# Shaping a minibinder against an Absicoccus C-GCAxxG-C-C family protein

Target sequence: MKEPSEELIEQIAHDFTQEHMMCSQVTFAYAAKKLGYNVDTAKHMASIFGGGMMNGERCGALTGALMGLGLKYGHSGPEDKANEQTLQAKKKALEAAFMDQYHSLLCKDVIGANFGTPEGQKKIQEEQLTKNCPLLTARVCMLLDELL

Starting binder sequence: MSPPDRILERHARVQRRGQDAARRRADDERRRLRRRARRRRGRLSDEALAAIDAIANDLLGFLLMRYAQ

Predicted structure:
């Protein structure tokens, strides 16, 4: 996986702490901006996918990016089939690159705790388990640069 | 320390402040819910206390993700 610039990592850390964005909002808004869609709408749609949908499930940076793939390669009716195989291939490529780097698609495995439990919340605070999420999110944004 | 490590360490310090604020907000809400329930009944069952704690814990998870990721 190509490494992100320091500037991108710093911008995402700022987005998290000063703009109060979740990882899912950052990646979906990144895709929306690249594709010419309304960024505020993307932020609204992606507002609850962080922390693995608050339950340690699929990483929020990935779910935002998957919605971004849908913006370009999705379908909206029964006759809209042009991108079927491309969408599936791009999903697989995104997830394979993430698996190669992080060895799981689940938030709780990547950070080592579950946002959805009191025990996990305590561990996240005590051990600062989301410290590396700006870098992780930046890497996903760079994958979107390649896939979109 | 490498440049990404410096950025991430600074991020962690800012995260800590957000985490502390999130904890305070959830604790305040827990206390508020307990006060309201006590005004109605005088004393709270174990079930009522558990339900109030669940609400406060769900709020904390959300606030940690939004304000302290």
């Amino acid at each position: 996986m190509k490494e992100p610039s320091e500037e991108l990592i710093e911008q995402i850390a700022h987005d998290f702490t000063q703009e109060h964005m979740m990882c899912s909002q950052v990646t979906f808004a990144y895709a929306a901006k690249k594709l010419g869609y309304n960024v505020d709408t993307a932020k609204h749609m992606a507002s609850i996918f962080g922390g693995g949908m608050m339950n340690g499930e699929r990483c929020g940076a990935l779910t935002g990016a998957l919605m971004g793939l849908g913006l370009k390669y999705g379908h909206s009716g029964p006759e809209d089939k042009a991108n079927e195989q491309t969408l599936q291939a791009k999903k697989k490529a995104l997830e394979a690159a993430f698996m190669d780097q992080y060895h799981s698609l689940l938030c709780k495995d990547v950070i080592g705790a579950n946002f959805g439990t009191p025990e996990g919340q305590k561990k996240i605070q005590e051990e600062q388990l989301t410290k590396n999420c700006p870098l992780l999110t930046a890497r996903v944004c760079m994958l979107l640069d390649e896939l979109l | 320390m490498s440049p990404p490590d410096r950025i991430l360490e600074r991020h962690a310090r800012v995260q800590r402040r957000g985490q502390d604020a999130a904890r305070r907000r959830a604790d305040d809400e827990r206390r508020r819910l307990r006060r309201r329930a006590r005004r109605r009944r005088g004393r709270l069952s174990d079930e009522a206390l558990a339900a109030i704690d669940a609400i406060a814990n769900d709020l904390l998870g959300f606030l940690l993700m939004r304000y302290a990721q």

The target is a C-GCAxxG-C-C family protein from Absicoccus, and the binder is a helical design of 69 residues. The binder's first helix lies along target residues Glu6 to Thr17 and Gln125 to Leu135. Its second helix and tail reach target Pro118, Gln121 and the surface around His20, Met22 and Phe115. Every structure and outcome here is computed, with no measurements behind it.

## Along the first helix

Does Leu8Pro/Gln15Glu hurt or help binding?

Result: It is predicted to hurt greatly, and no reliable pose emerges. Binder Leu8 had rested against target Pro134 and Leu135, while binder Gln15 hydrogen-bonded to target Thr130. Proline can disrupt a helix and glutamate lacks glutamine's donor group, so either could be responsible.

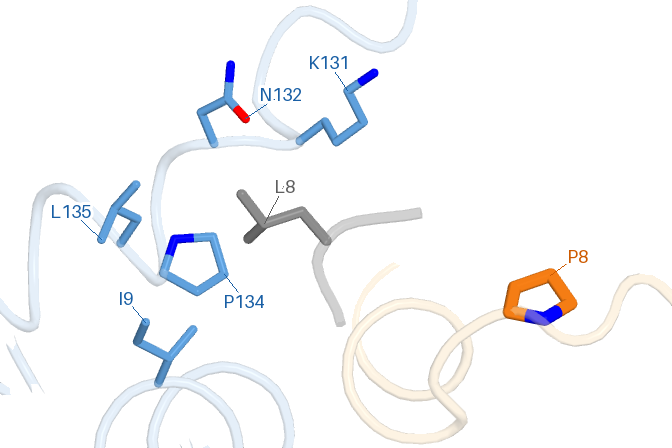
Leu8Pro laid onto the earlier pose near target Lys131, Pro134 and Leu135, with the old side chain gray, the new one orange and target residues blue. The close-ups each come from a single predicted structure, whose polar contacts are dashed; the description keeps to bonds found in a majority of the models.

How does the Arg23Ile/Ala68Ser variant bind compared with the running best?

Result: More weakly, by prediction. Binder Ile23 packs against target Gln125, which arginine only grazed, and tail position 68 still just brushes target Thr130. However, binder Leu8, Leu60 and Leu64 each lose some packing, perhaps outweighing the gain.

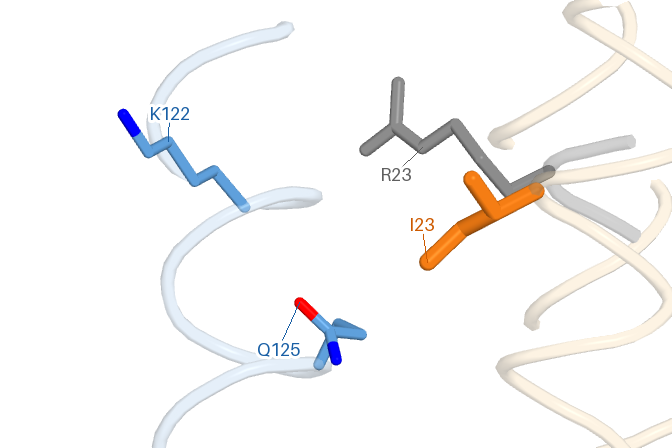
Arg23Ile beside target Lys122 and Gln125.

Does Ala12Gly/Gln19Ser leave binding better or worse?

Result: Far worse in the model, with no dependable placement. Binder Ala12 had touched target Lys131, and binder Gln19 had reached target Gln125 and Gln128. Both replacements are smaller and less favorable to a helix, which may undermine this face.

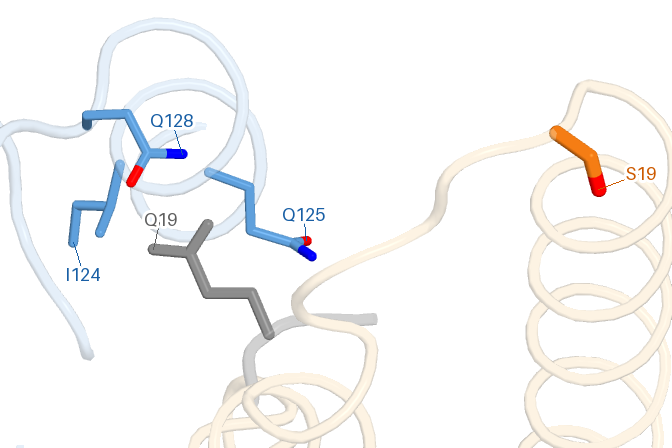
Gln19Ser laid onto the earlier pose near target Ile124, Gln125 and Gln128.

Is binding lower or higher after Gln19Lys/Arg23Leu?

Result: Neither; predicted binding is essentially the same. Binder Lys19 trades a hydrogen bond to target Gln128 for bonds to the backbone of target Ile124 and Glu127, and binder Leu23 leans on target Gln125. The starting design remains the running best.

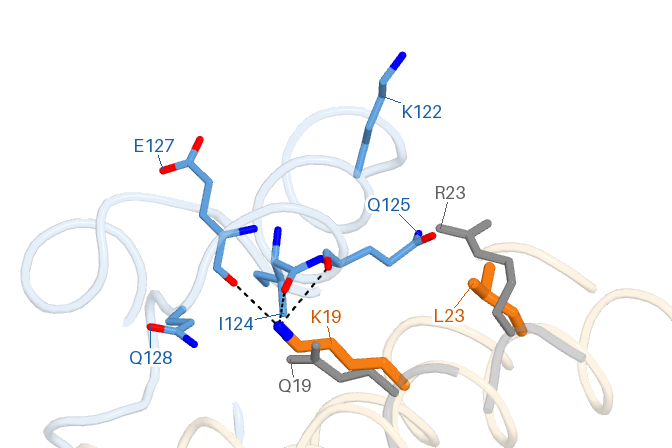
Gln19Lys/Arg23Leu near target Ile124, Gln125, Glu127 and Gln128.

Would His11Phe/Gln19Met tighten or loosen the grip?

Result: Loosen it, the model says. Binder Phe11 keeps histidine's neighbors, target Ala13, Phe16, Lys131 and Pro134, and adds Thr17. Binder Met19 packs on target Ile124 and Gln125 but gives up the bond to Gln128, while binder Gln15 loses its bond to the target Thr130 backbone. Extra packing may not repay those polar losses.

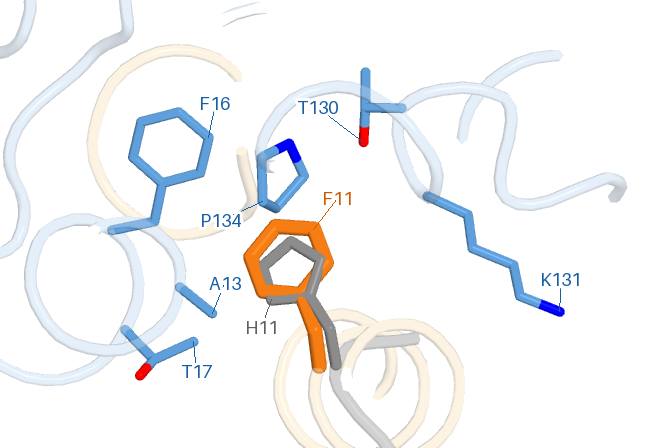
His11Phe among target Ala13, Phe16, Thr17, Lys131 and Pro134.

## The second helix and the two ends

Does Phe62Lys/Gln69Phe hurt or help binding?

Result: It is predicted to help, and this variant becomes the running best. Binder position 62 gives up its packing on target Met22 and Ile48. At the binder's tip, Gln69 had touched target Phe16 and Cys23; Phe69 also reaches Met22, Phe115, Thr130 and Cys133. A ring plausibly suits this aromatic, sulfur-rich pocket, though the changes are not tested separately.

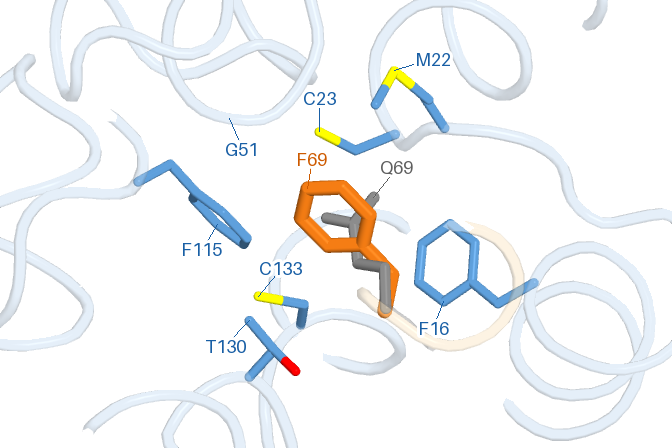
Gln69Phe among target Phe16, Met22, Cys23, Phe115 and Cys133.

How does the Pro4Glu/Leu60Phe variant compare with the running best?

Result: It is expected to bind more tightly, and both changes are kept. Neither old residue held a steady contact in the preceding design. Binder Glu4 now packs on target Ile9 and Leu135, despite the like charge of target Glu3 nearby, and binder Phe60 covers target Gln121 and Gln125. Both may help by widening the interface.

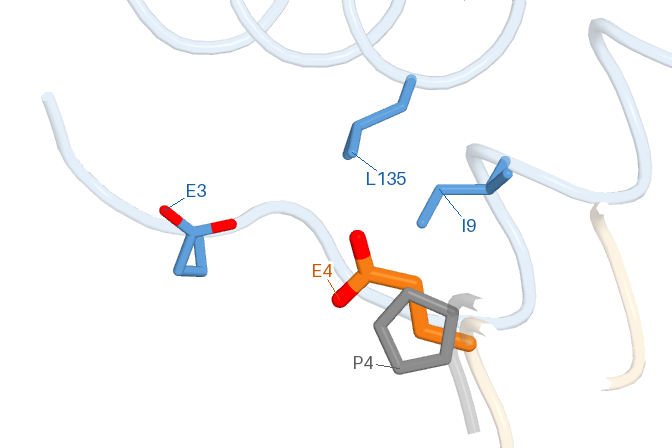
Pro4Glu near target Glu3, Ile9 and Leu135.

Does Ile7Thr/Leu64Ser leave binding better or worse?

Result: Much worse, by prediction, and the pose becomes uncertain. Binder Ile7 had lain against target Glu6, Ile9 and Glu10, and binder Leu64 against target Gln121. Making both more polar probably weakens packing along both helices.

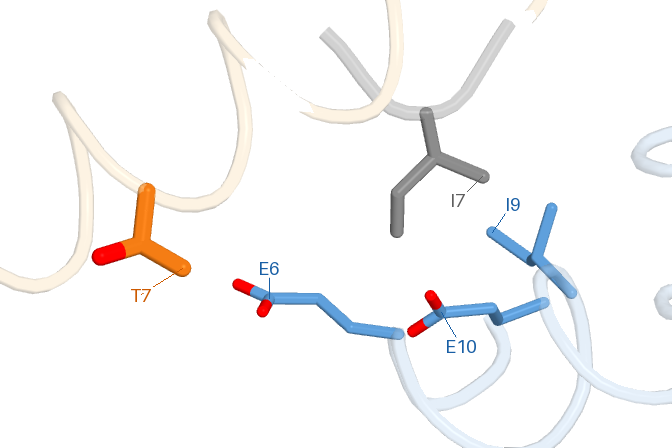
Ile7Thr laid onto the earlier pose near target Glu6, Ile9 and Glu10.

Is binding lower or higher after Phe60Gln/Phe69Leu?

Result: Predicted binding is lower. Binder Gln60 loses the ring's hold on target Gln121 and Gln125. Binder Leu69 stays in the pocket but no longer reaches target Gly50 or Phe115. Either loss could matter.

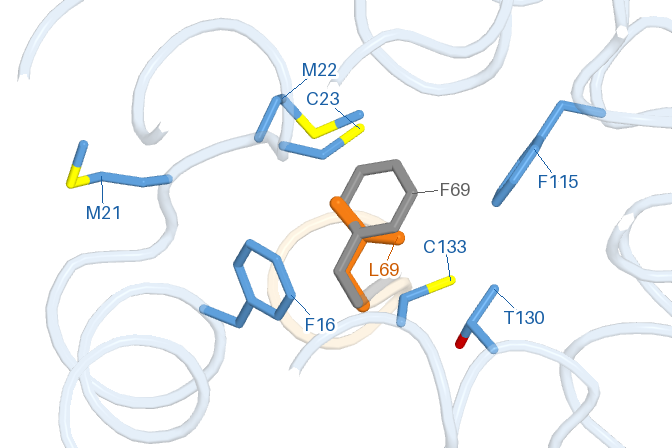
Phe69Leu among target Phe16, Met22, Cys23, Phe115 and Cys133.

## Around the target's Glu10 to His20 stretch

Would His11Asn/Arg66Lys tighten or loosen the grip?

Result: It is modelled to loosen it. Binder Asn11 retains only target Ala13, losing Phe16, Lys131 and Pro134. Binder Lys66 meets target His20 just as arginine did, making the missing histidine ring the likelier cause.

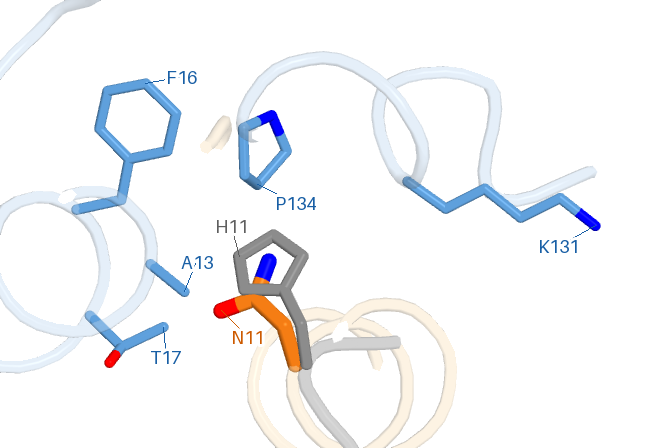
His11Asn near target Ala13, Phe16, Lys131 and Pro134.

Does Arg10Lys/Tyr67Phe hurt or help binding?

Result: Neither, by prediction, so the running best stands. Binder Lys10 loses arginine's salt bridge to target Glu10, while binder Phe67 packs on target His20 as tyrosine did. Neither that bridge nor the tyrosine hydroxyl appears essential.

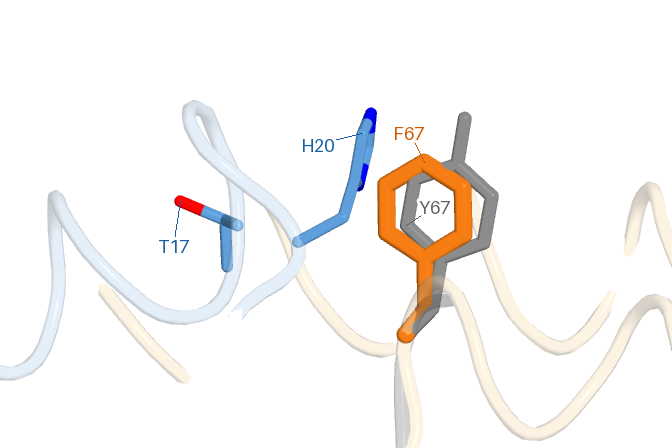
Tyr67Phe beside target Thr17 and His20.

How does the His11Met/Phe69Val variant bind compared with the running best?

Result: More weakly in the model. Binder Met11 exchanges target Lys131 for Thr17. Binder Val69 keeps target Phe16 and Cys133 and gains Pro134, but loses the rest of the pocket, including Met22 and Phe115. Valine is probably too short, although methionine may share the blame.

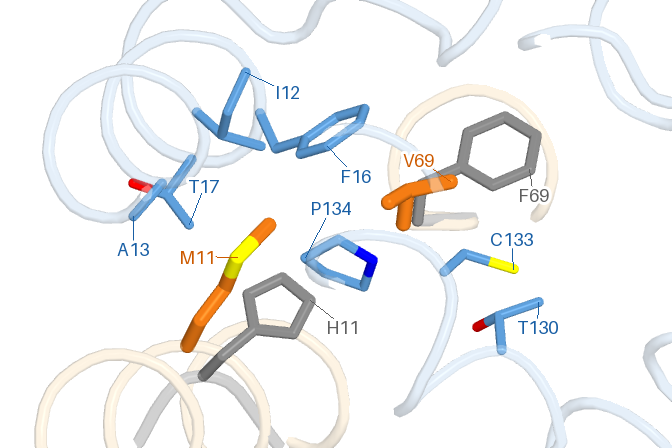
His11Met/Phe69Val near target Ala13, Phe16, Thr17, Cys133 and Pro134.

## The target's Lys122 to Gln128 edge and the tail pocket

Does Pro3Phe/Arg16Asn leave binding better or worse?

Result: Worse, by prediction. Binder position 3 still touches target Glu6, and position 16 still hydrogen-bonds to target Gln128. Only a bond from the binder's Ala12 backbone to target Gln128 disappears, so the contacts explain little.

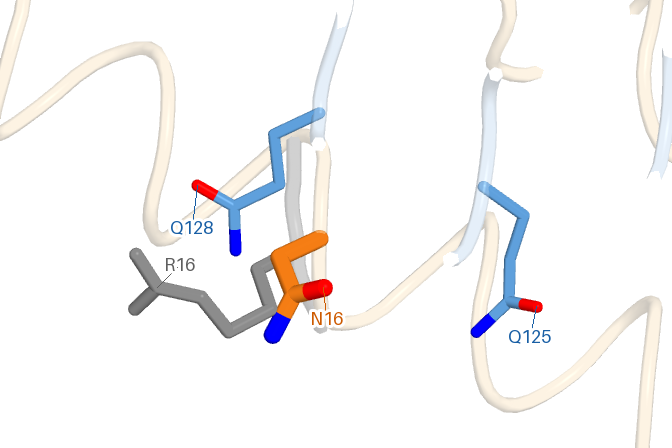
Arg16Asn beside target Gln125 and Gln128.

Is binding lower or higher after Arg10Glu/Arg23Glu?

Result: Predicted binding is far lower. Binder Glu23 forms a salt bridge with target Lys122 and a hydrogen bond to Gln125, but binder Glu10 loses the bridge to target Glu10. Since Lys10 lost that bridge without evident cost, repulsion from the target's glutamates is a likelier explanation.

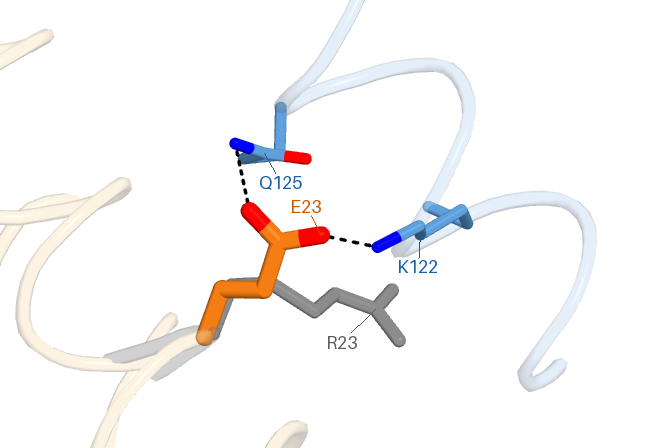
Arg23Glu beside target Lys122 and Gln125.

Would Asn57Asp/Phe69Gln tighten or loosen the grip?

Result: It is expected to loosen it. Binder position 57 still packs on target Pro118. Binder Gln69 keeps target Phe16, Met22 and Cys23 but lets go of Gly50, Phe115, Thr130 and Cys133, which suggests an underfilled pocket.

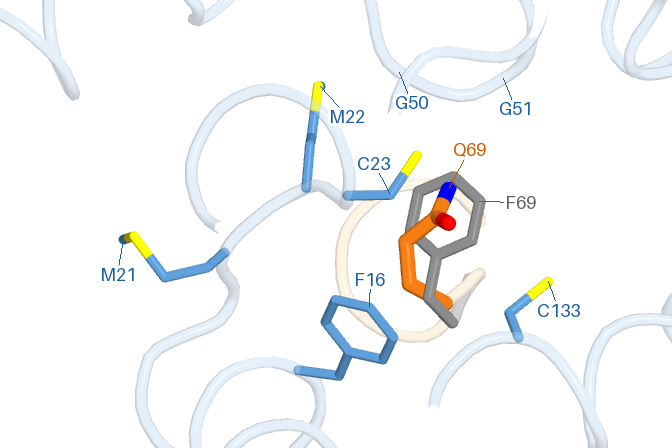
Phe69Gln near target Phe16, Met22, Cys23 and Cys133.

Does Val14Gln/Phe69Trp hurt or help binding?

Result: It hurts in the model. Binder Gln14 replaces packing on target Thr17 with a hydrogen bond. Binder Trp69 fills the pocket, gaining target Gly51 and losing Thr130, while binder Arg66 loses its backbone bond to target His20. The larger ring may shift the tail, though the change at 14 could also be costly.

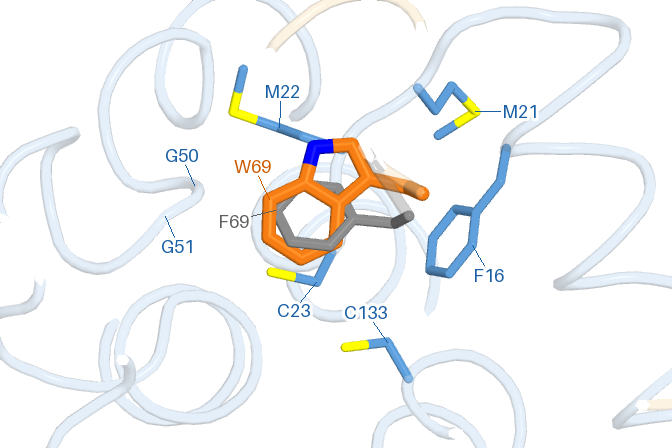
Phe69Trp among target Phe16, Met22, Cys23, Gly51 and Cys133.

How does the Arg16Lys/Arg25Ile variant compare with the running best?

Result: It is predicted to bind more tightly and becomes the running best. Binder Lys16 packs on target Gln128 without arginine's hydrogen bond, and position 25 has no steady target contact before or after. The benefit may be indirect: binder Gln15 regains the target Thr130 backbone, binder Arg23 pairs with target Glu126, and binder Phe60 reaches target Lys122.

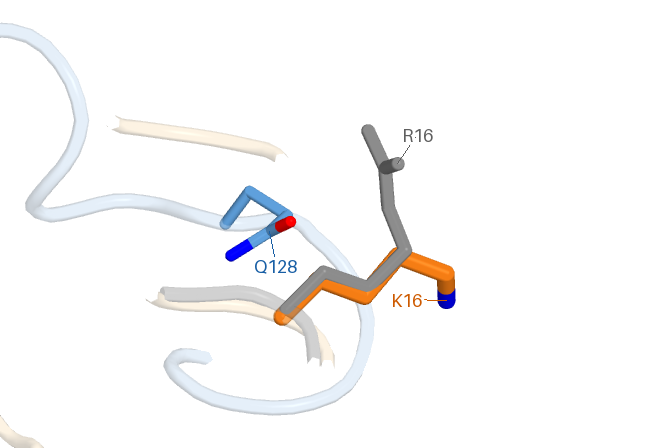
Arg16Lys beside target Gln128.

Does Lys16Arg/Phe69Gln leave binding better or worse?

Result: Far worse, by prediction. Binder position 16 still packs on target Gln128, but binder Gln69 holds only target Phe16 and Met22. Binder Gln15 also loses the target Thr130 backbone. Again the emptier pocket is a likely contributor.

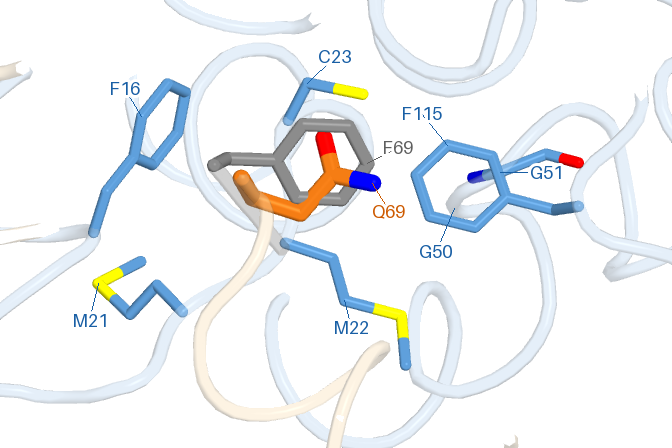
Phe69Gln near target Phe16, Met22, Cys23 and Phe115.

Is binding lower or higher after Tyr67Phe/Ala68Gln?

Result: Computed binding is much lower. Binder Phe67 stays on target His20. Binder Ala68 had packed on target Phe115 and bonded through its backbone to Thr130; Gln68 instead meets target Met21 and Met22, and binder Phe69 loses target Cys23. Tyr67Phe was tolerated earlier, so the bulkier glutamine probably displaces the tail.

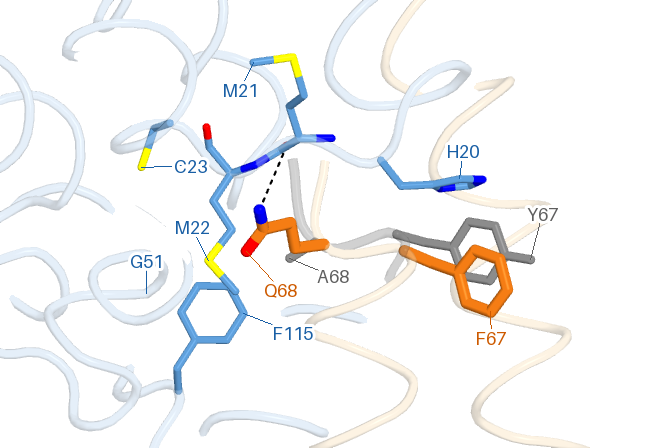
Tyr67Phe/Ala68Gln near target His20, Met21, Met22 and Phe115.

## What the target wants

The best design overall carries Pro4Glu/Arg16Lys/Arg25Ile/Leu60Phe/Phe62Lys/Gln69Phe. It is predicted to bind far better than the start, with a confidently modelled interface.

Final binder sequence: MSPEDRILERHARVQKRGQDAARRIADDERRRLRRRARRRRGRLSDEALAAIDAIANDLFGKLLMRYAF

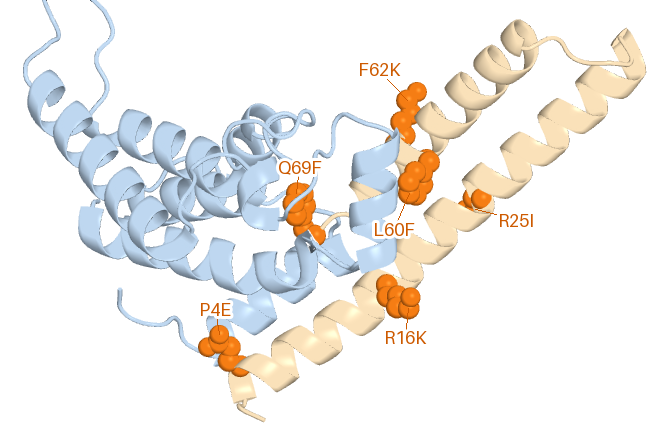
The whole final complex, with the target pale blue, the binder pale orange and side chains that differ from the start as orange spheres.

Because the changes come in pairs, each position's role is an inference. The predictions most consistently favor phenylalanine at binder position 69, in the pocket lined by target Phe16, Met22, Cys23, Phe115 and Cys133. Variants with leucine, valine, glutamine or tryptophan there all fare worse. Beside it they favor a small alanine at 68, while either tyrosine or phenylalanine at 67 can cover target His20. Along the second helix, they favor Phe60 and Leu64 against the target's Gln121 region.

On the binder's first helix, the predictions favor hydrophobic residues at 7 and 8, alanine at 12, histidine at 11 between target Phe16 and Pro134, and glutamine at 15 bonding to target Thr130. Glu4 and Lys16 both arrive in improved variants, and position 10 accepts arginine or lysine. The predictions argue against proline or glycine within this helix, smaller polar residues in place of its packing side chains or Leu64, and glutamates at both 10 and 23, where the binder faces target Glu10 and Glu126.